Designing a minibinder for a Paenibacillus DUF4279 protein

The target was a DUF4279 domain-containing protein from Paenibacillus, possibly just one domain of it. The site centred on a beta strand near the end of the chain, with a neighbouring helix and several loops.

Target sequence: MKVYFSIFGDSFPIDEVTEKLLLNPTESYNKGDVIRKEPSLLLRKETVWNYGIEYEESYDIMDQVNQVLNVLESRKDILIELSKEFEIEFLFMIVICVRDGQGPALYLDKRIIKFAGTINAEIHFDVYDFA

The starting minibinder, 86 residues long: NDEKDVLVVAFIRRHADGTVVFLVAIIDANNGEVLRVFTIREDEEEEEEEEEEEEDDEELRELLFQYRLRKIRKKARKRLEKVRRQ

Backbone model:
């Protein structure tokens, strides 16, 4: 299971976002950055600033979500200010792999619901069901 | 009132045969109540014409998947606006 918070948009200054948040992203790239050149040229379609946790086996999705929230909640006002200054959107991504019909329960507690609602973020469950 | 805080939650289920099912829930951000649920099926999109090249090309497949998520977000926002007017 992997959980990350994403700031994304067409074009925004990644370095300024990092500086204002006082938080280094775990991954970032600009629209137009090269993903690869061979066998065909692939370019990033949007600018992205991500902060999250790498994939780990877990029985409780909120353990990882709350680790991300522990970092982000003190930055609430700055995130709101950034969304007013730039054309950006916010997203929490929860990536889950299901094996043999087995995976963690999909649920959200009040903490993430309230925070995501406050900053107008969406929440996505990206479920890989490979039987 | 028109200032109801809502949360869009999308469930994207990817199956081994390449099918993807989208379910979108609109939730009251203040109390967690589910306000609306709707399903968006892939047959509303033209993703199948690219699958032969994309089957071998995980990076391209992921890129195109992210692009389709933008369309899903747009549909969800349109439905949210309709709910707010009612």
């Amino acid at each position: 299971m992997k959980v990350y918070f994403s700031i994304f948009g067409d074009s925004f200054p990644i370095d300024e976002v990092t500086e204002k948040l006082l938080l280094n992203p775990t991954e970032s790239y600009n629209k137009g950055d090269v993903i690869r050149k061979e066998p065909s040229l692939l370019l990033r379609k949007e600018t992205v600033w991500n902060y999250g946790i790498e994939y780990e086996e877990s029985y409780d999705i909120m353990d990882q979500v709350n680790q991300v929230l522990n970092v982000l909640e003190s930055r609430k006002d700055i995130l709101i200010e950034l969304s007013k200054e730039f054309e950006i959107e916010f997203l929490f991504m929860i990536v889950i792999c299901v094996r043999d019909g087995q995976g963690p329960a999909l649920y959200l507690d009040k903490r993430i619901i309230k925070f995501a609602g406050t900053i107008n973020a969406e929440i996505h469950f990206d479920v890989y069901d490979f039987a | 009132n028109d200032e109801k805080d809502v949360l869009v939650v999308a469930f994207i289920r990817r199956h081994a045969d390449g099918t993807v099912v989208f379910l979108v829930a609109i939730i009251d951000a203040n109390n967690g109540e589910v306000l609306r649920v709707f399903t968006i099926r892939e047959d509303e999109e033209e993703e199948e014409e690219e699958e032969e090249e994309e089957e071998d090309d995980e990076e391209l497949r992921e890129l195109l998947f992210q692009y389709r998520l933008r369309k899903i977000r747009k549909k969800a926002r349109k439905r949210l606006e309709k709910v707010r007017r009612q």

The binder's first strand paired with target residues I123 to D129 through backbone hydrogen bonds, while its second helix reached charged target residues including R36, E46, E89 and E122. Nothing here was measured in a lab: every structure and binding effect was a computational prediction. Each candidate added mutations to the parent, meaning the best design so far, and was compared with it.

1. Where L7R+A10N+F65W was made, predicted affinity fell sharply, and the binder could not be placed reliably. L7 had rested against target I113, A116 and I123, and A10 against target H124, while F65 only grazed target D126. A charge in that first, greasy patch was a plausible culprit, though the mutations were not separated.

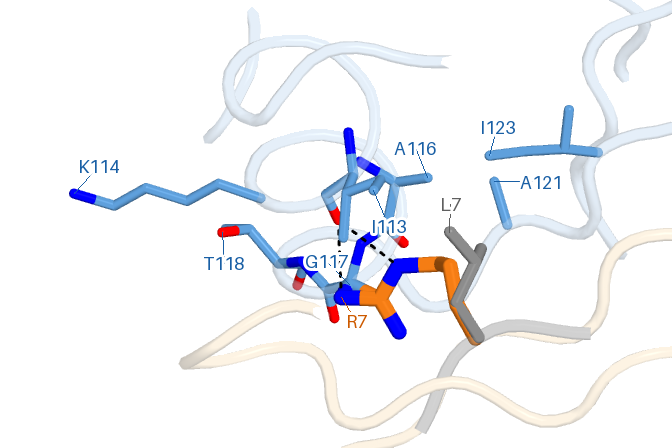
L7R near target I113, A116 and I123, with the old side chain gray, the new one orange and target residues blue. Only one of the repeated predictions is pictured each time, with dashes for its possible hydrogen bonds; the discussion ignores those that don't recur across predictions.

2. If tested, I12A+R13Y+D57N+R70V was expected to come out about level with the parent. A12 lost side-chain contact with target H124 but kept its backbone bonds, and Y13 replaced a salt bridge to target D129 with a hydrogen bond. N57 and V70 gave up salt bridges to target R36 and E46. Those charge pairs seemed dispensable, at least in this combination, but the parent stayed.

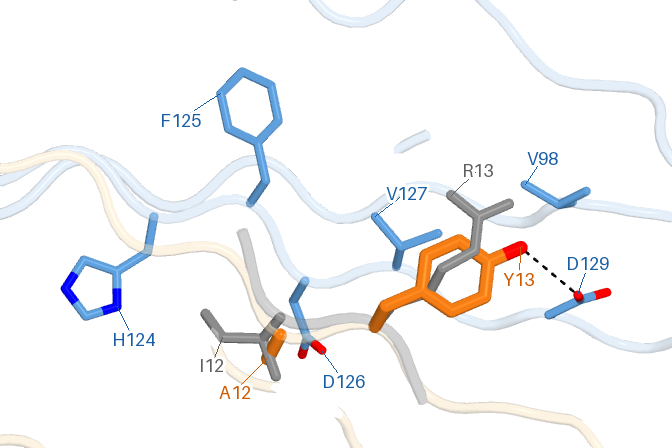
I12A+R13Y with target H124, F125, V127 and D129.

3. A10P+H15D+E59D+L69G greatly weakened predicted binding, leaving no trustworthy model of the complex. A10 had hydrogen-bonded to the backbone of target I123 and F125, and proline lacks the amide hydrogen needed for such pairing. H15D also put an acid where the binder had met target D129. Either could have contributed, as could the second-helix changes.

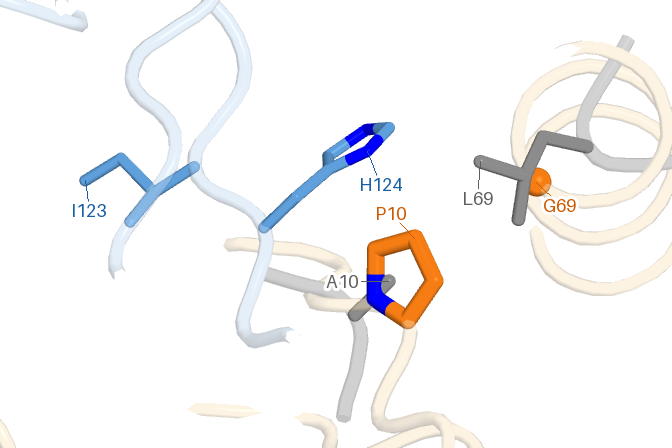
A10P+L69G with target I123 and H124.

4. For the R77K variant, the modelled interface bound about as well as before. On the second helix, R77 had formed salt bridges with target E89 and E122, whereas lysine kept only E89. The link from this position to E122 apparently mattered little, and the parent was retained.

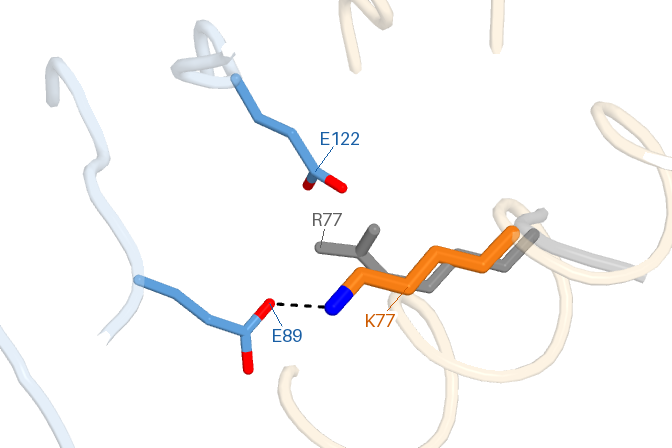
R77K with target E89 and E122.

5. R14K+H15A+R77Q seemed to diminish predicted affinity, and the binder's placement became uncertain. In the parent, R14 had engaged target D126 and Y128, H15 had touched target D129, and R77 had paired with target E89 and E122. With all three altered, none could be singled out.

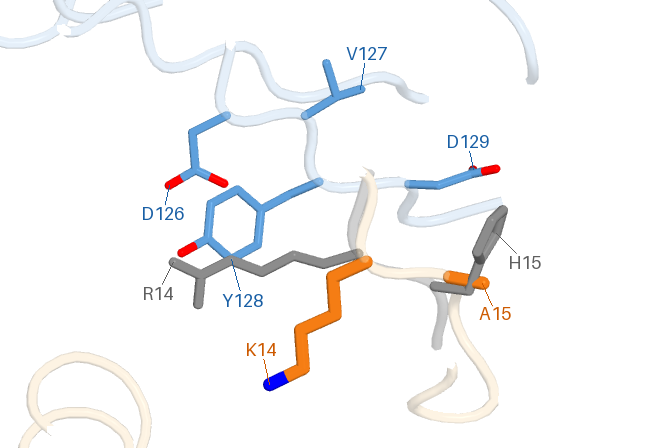
R14K+H15A with target D126, Y128 and D129.

6. Where L7F was made, computed affinity dropped steeply, and no dependable binding arrangement emerged. Phenylalanine preserved the hydrophobic character that suited target I113, A116 and I123, but changed the shape. This parent apparently did not accommodate the ring, although there were no reliable contacts to show why.

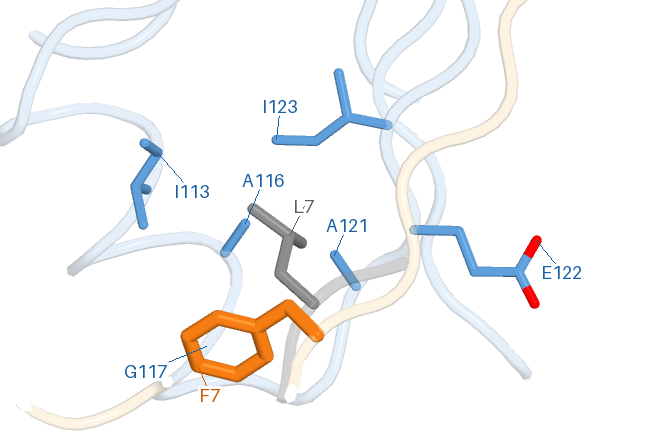
L7F with target I113, A116, G117 and I123.

7. If tested, R70K was expected to come out ahead, and it became the parent. R70, on the second helix, had made a salt bridge with target E46, which lysine only brushed. Binder A16 also lost its backbone bond to target D129, and binder R73 some contact with target E122. These losses did not explain the gain.

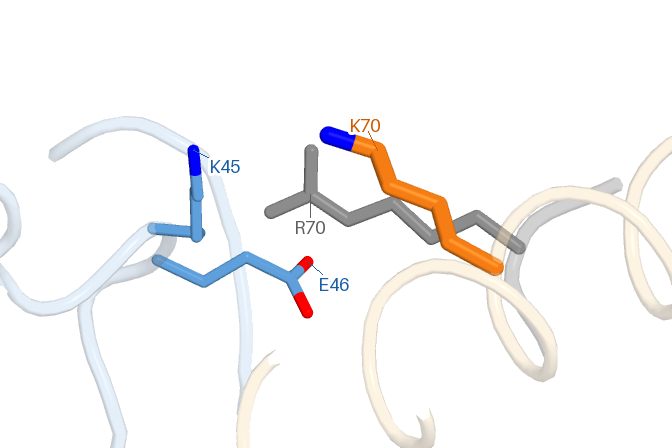
R70K with target K45 and E46.

8. A10I+R14K+E59R+K70I weakened predicted binding. I10 and K14 preserved their predecessors' contacts along the strand, and I70 leaned on target E46. R59, however, lost the salt bridge to target R36 and sat near target R44, while binder D57 also let go of R36. Repulsion from this basic region was a reasonable suspect.

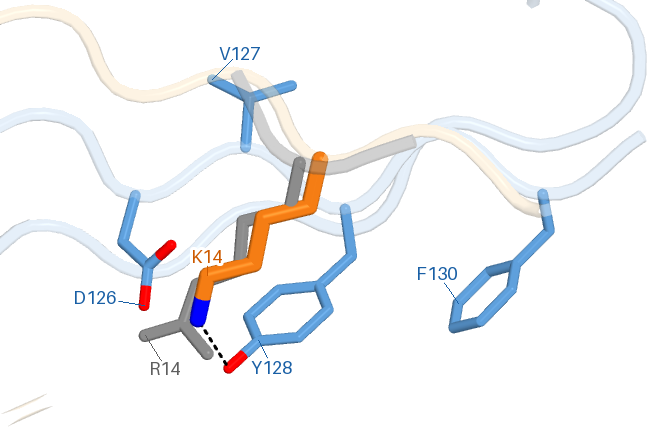
R14K with target D126, V127 and Y128.

9. For the A29R variant, the interface was predicted to bind worse. A29, in a binder loop, had lightly touched target I113, K114 and G117. Arginine lay against G117 and hydrogen-bonded to its backbone, yet the added contact did not pay off. A long, positive side chain may have been awkward so near the target helix.

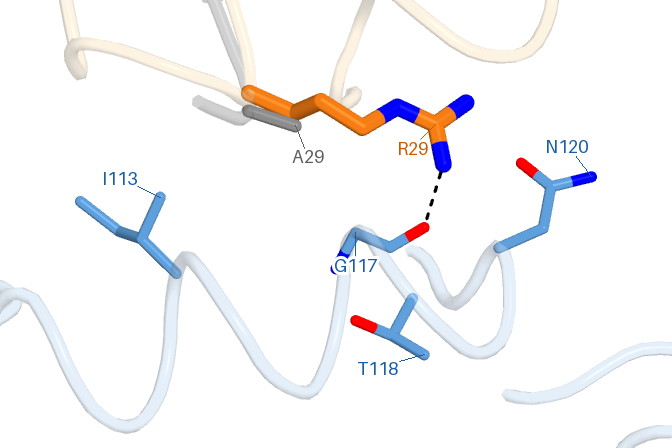
A29R with target I113, G117 and N120.

10. A10I seemed to enhance predicted affinity and was carried forward. Like alanine, isoleucine bonded to the backbone of target I123 and F125 and touched H124. Binder L69 now met H124 too, while binder I12 left it and binder V9 left target L108. A branched, strand-favouring side chain may have steadied the pairing and covered the histidine better.

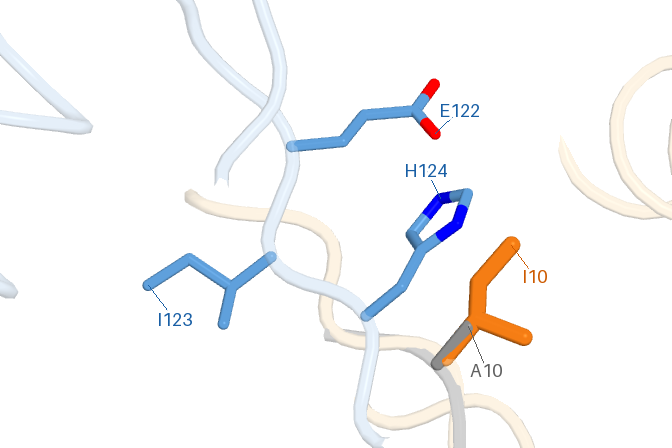
A10I with target E122, I123 and H124.

11. Where R13K+A16V+L63M was made, predicted affinity slipped. K13 kept the salt bridge to target D129, V16 still touched target F130, and M63 lay against target L42 and K45 as leucine had. The contacts offered no explanation for the decline.

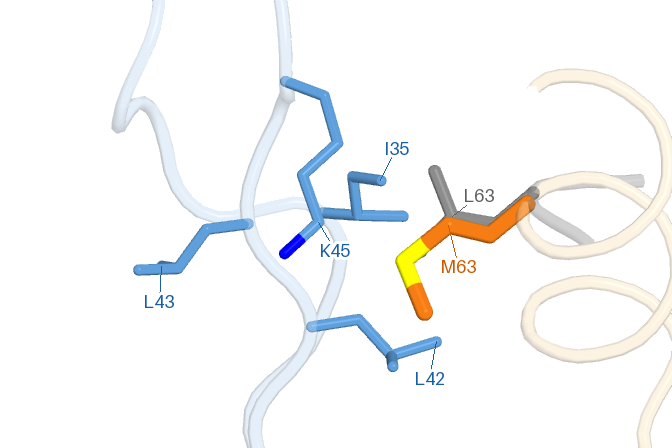
L63M with target L42 and K45.

12. If tested, A29G+L63E+L80Q was expected to beat the parent, and all three mutations were kept. E63 traded contact with target L42 for a salt bridge to K45, a natural partner for an acid. Q80 edged up to target N120, where leucine had made no lasting contact. G29 stayed at the fringe of the target helix, while binder D5 and L7 settled against target G117. The credit could not be divided.

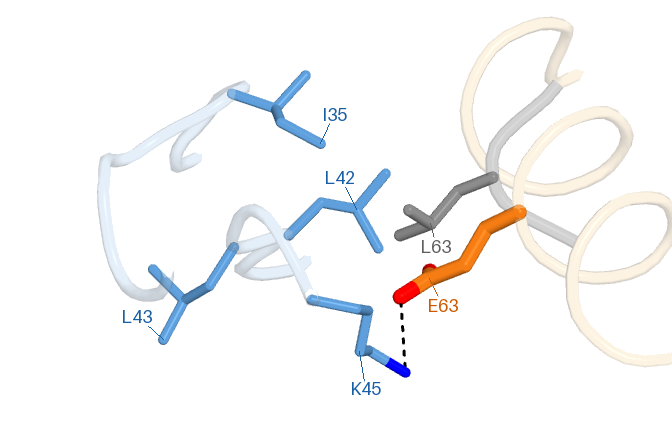
L63E with target L42 and K45.

13. R73K severely weakened predicted binding. From the second helix, R73 had lain against target F8 and H124 and formed salt bridges to target E89 and E122. Lysine retained only H124. Positive charge alone was evidently insufficient, probably because arginine's longer reach and broad, flat tip let it span both acids and meet the aromatic ring.

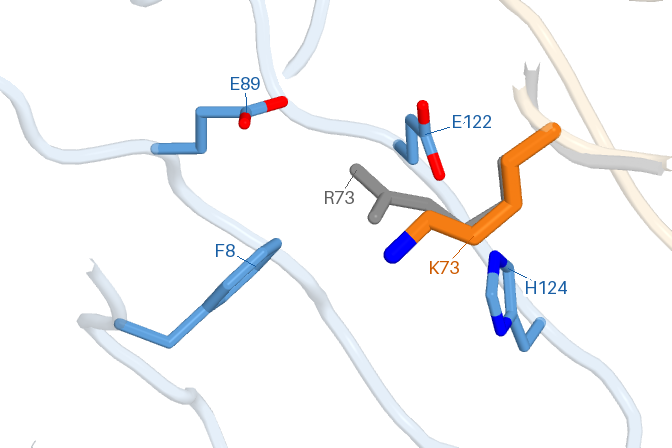
R73K with target F8, E89, E122 and H124.

14. For the Q80N variant, the modelled interface bound far worse. Asparagine, one carbon shorter, lost glutamine's light touch on target N120. Binder R84 also lost its hydrogen bond to N120, and binder E63 switched from target K45 to R44. The shorter side chain may have unsettled how the whole helix sat.

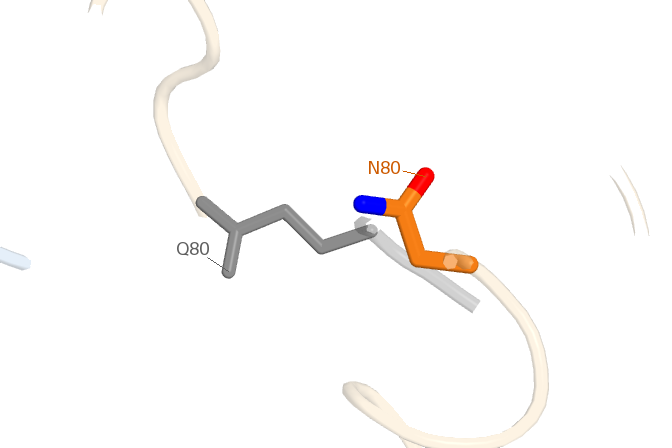
Q80N, with the old binder laid onto the new pose and no target residue close enough to draw.

15. R14H+E59Y+R84K seemed to leave predicted affinity roughly intact, so the parent stayed. H14 hydrogen-bonded to target D126 in place of the salt bridge and nestled against Y128 and F130. Y59 exchanged its salt bridge with target R36 for contact with I35 and L42, while K84 lost the hydrogen bond to target N120. New packing may have offset the polar losses.

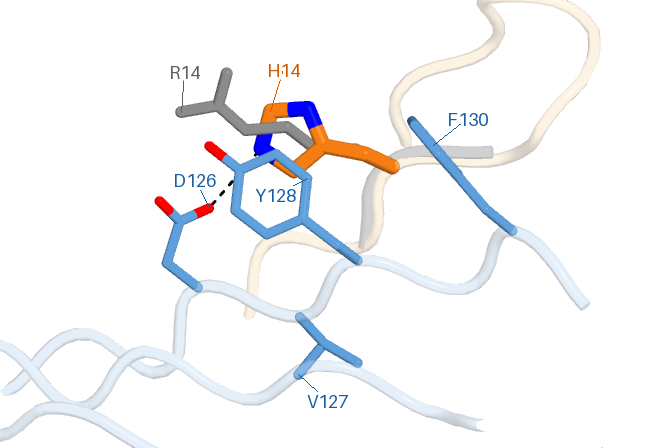
R14H with target D126, Y128 and F130.

16. Where D5L+I10V+E63H+Q80G was made, computed affinity declined. L5 still touched target G117 and V10 kept the strand pairing, but binder L69 left target H124. H63 gave up the salt bridge to target K45, G80 no longer reached target N120, and binder R73 swapped target E89 for E46. Several modest losses may have added up.

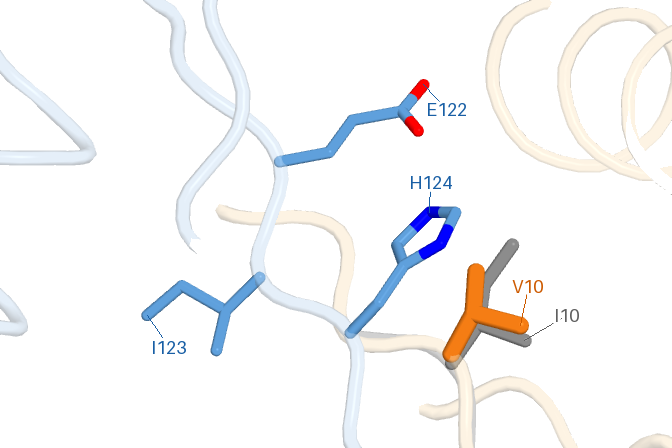
I10V with target E122, I123 and H124.

17. If tested, D28E was expected to fall far behind the parent. D28, on the binder's second strand, had only skimmed target I113, and glutamate made no stable contact. Salt bridges from binder E59 and E63 to target R36 and K45 also vanished. That suggested a wider shift, but the local contacts did not explain so large an effect.

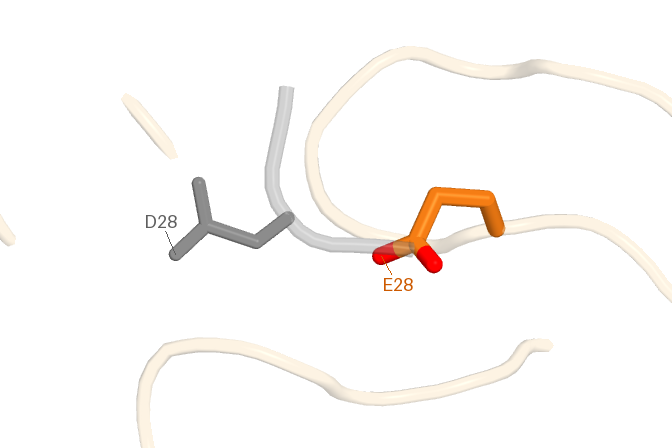
D28E, with the old binder overlaid on the new pose and no target residue near enough to show.

18. R14S weakened predicted binding. Serine kept the backbone bonds to target V127 and D129 and still touched Y128, but lost the salt bridge to D126 and the hydrogen bond to Y128. Since histidine had been tolerated in combination, reaching D126 with a hydrogen-bond donor may have mattered more than charge itself.

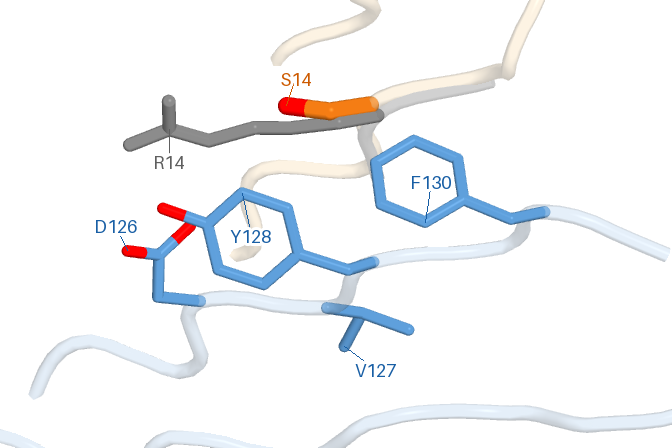
R14S with target D126, V127 and Y128.

19. For the L7F+V8I+A16P+D56T variant, the interface was predicted to bind better, and the mutations were adopted. F7 covered target I113, A116 and G117 and also reached I123. I8 kept its backbone bond to I123 but left target E122, which binder R73 now lay against. P16 moved from target F130 to D129 and A131, T56 made no lasting contact, and binder Q80 hydrogen-bonded to target N120. L7F alone had fared badly in an earlier parent, so its fit apparently depended on the surrounding residues.

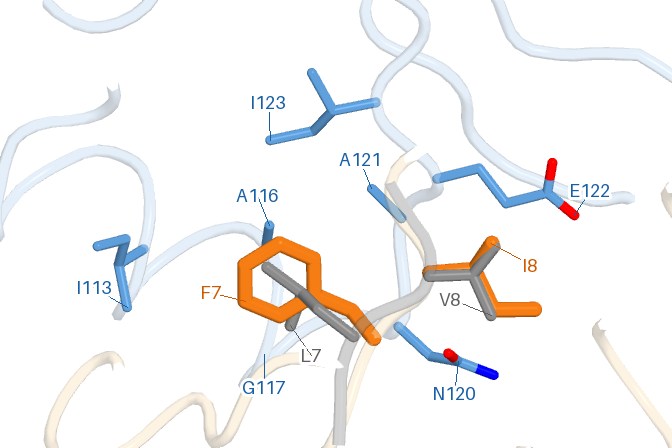
L7F+V8I with target I113, A116, G117, E122 and I123.

That last candidate was the best overall, with a confidently modelled interface and much better predicted binding than the start. It carried L7F+V8I+A10I+A16P+A29G+D56T+L63E+R70K+L80Q.

Final sequence: NDEKDVFIVIFIRRHPDGTVVFLVAIIDGNNGEVLRVFTIREDEEEEEEEEEEEETDEELREELFQYRLKKIRKKARKRQEKVRRQ

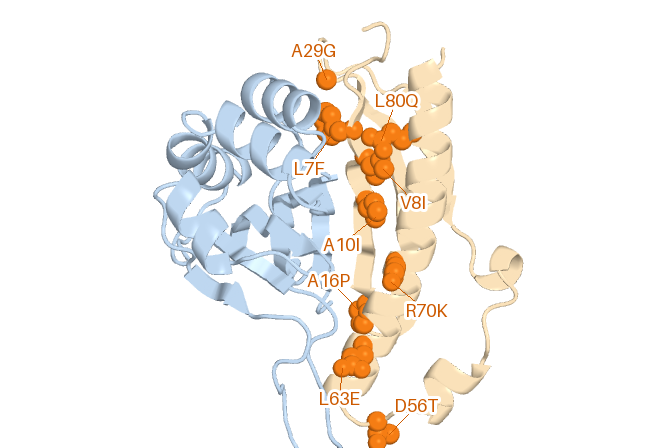
The final complex, with the target pale blue, the binder pale orange and side chains that differ from the start as orange spheres.

The predictions favoured a binder whose positions 8, 10, 12 and 14 paired backbone to backbone with target I123 through D129. Along that strand, they favoured isoleucine at 10 against target H124, and the better designs all kept hydrophobic V9 and F11 against target F125. Position 7 suited a hydrophobic side chain facing target I113, A116 and I123, with leucine or phenylalanine depending on context. Position 14 suited arginine, or possibly histidine, reaching target D126 and Y128.

On the binder's second helix, the clearest preferences were arginine at 73, spanning target F8, E89, E122 and H124, and glutamine at 80 near target N120. Lysine beat arginine at 70, and an acid at 63 belonged to a favourable combination.

The predictions argued against R73K, Q80N, D28E, R14S and A29R, each on its own. Less certainly, they disfavoured a charge at 7, proline within the paired strand, and a positive residue at 59 near target R36 and R44.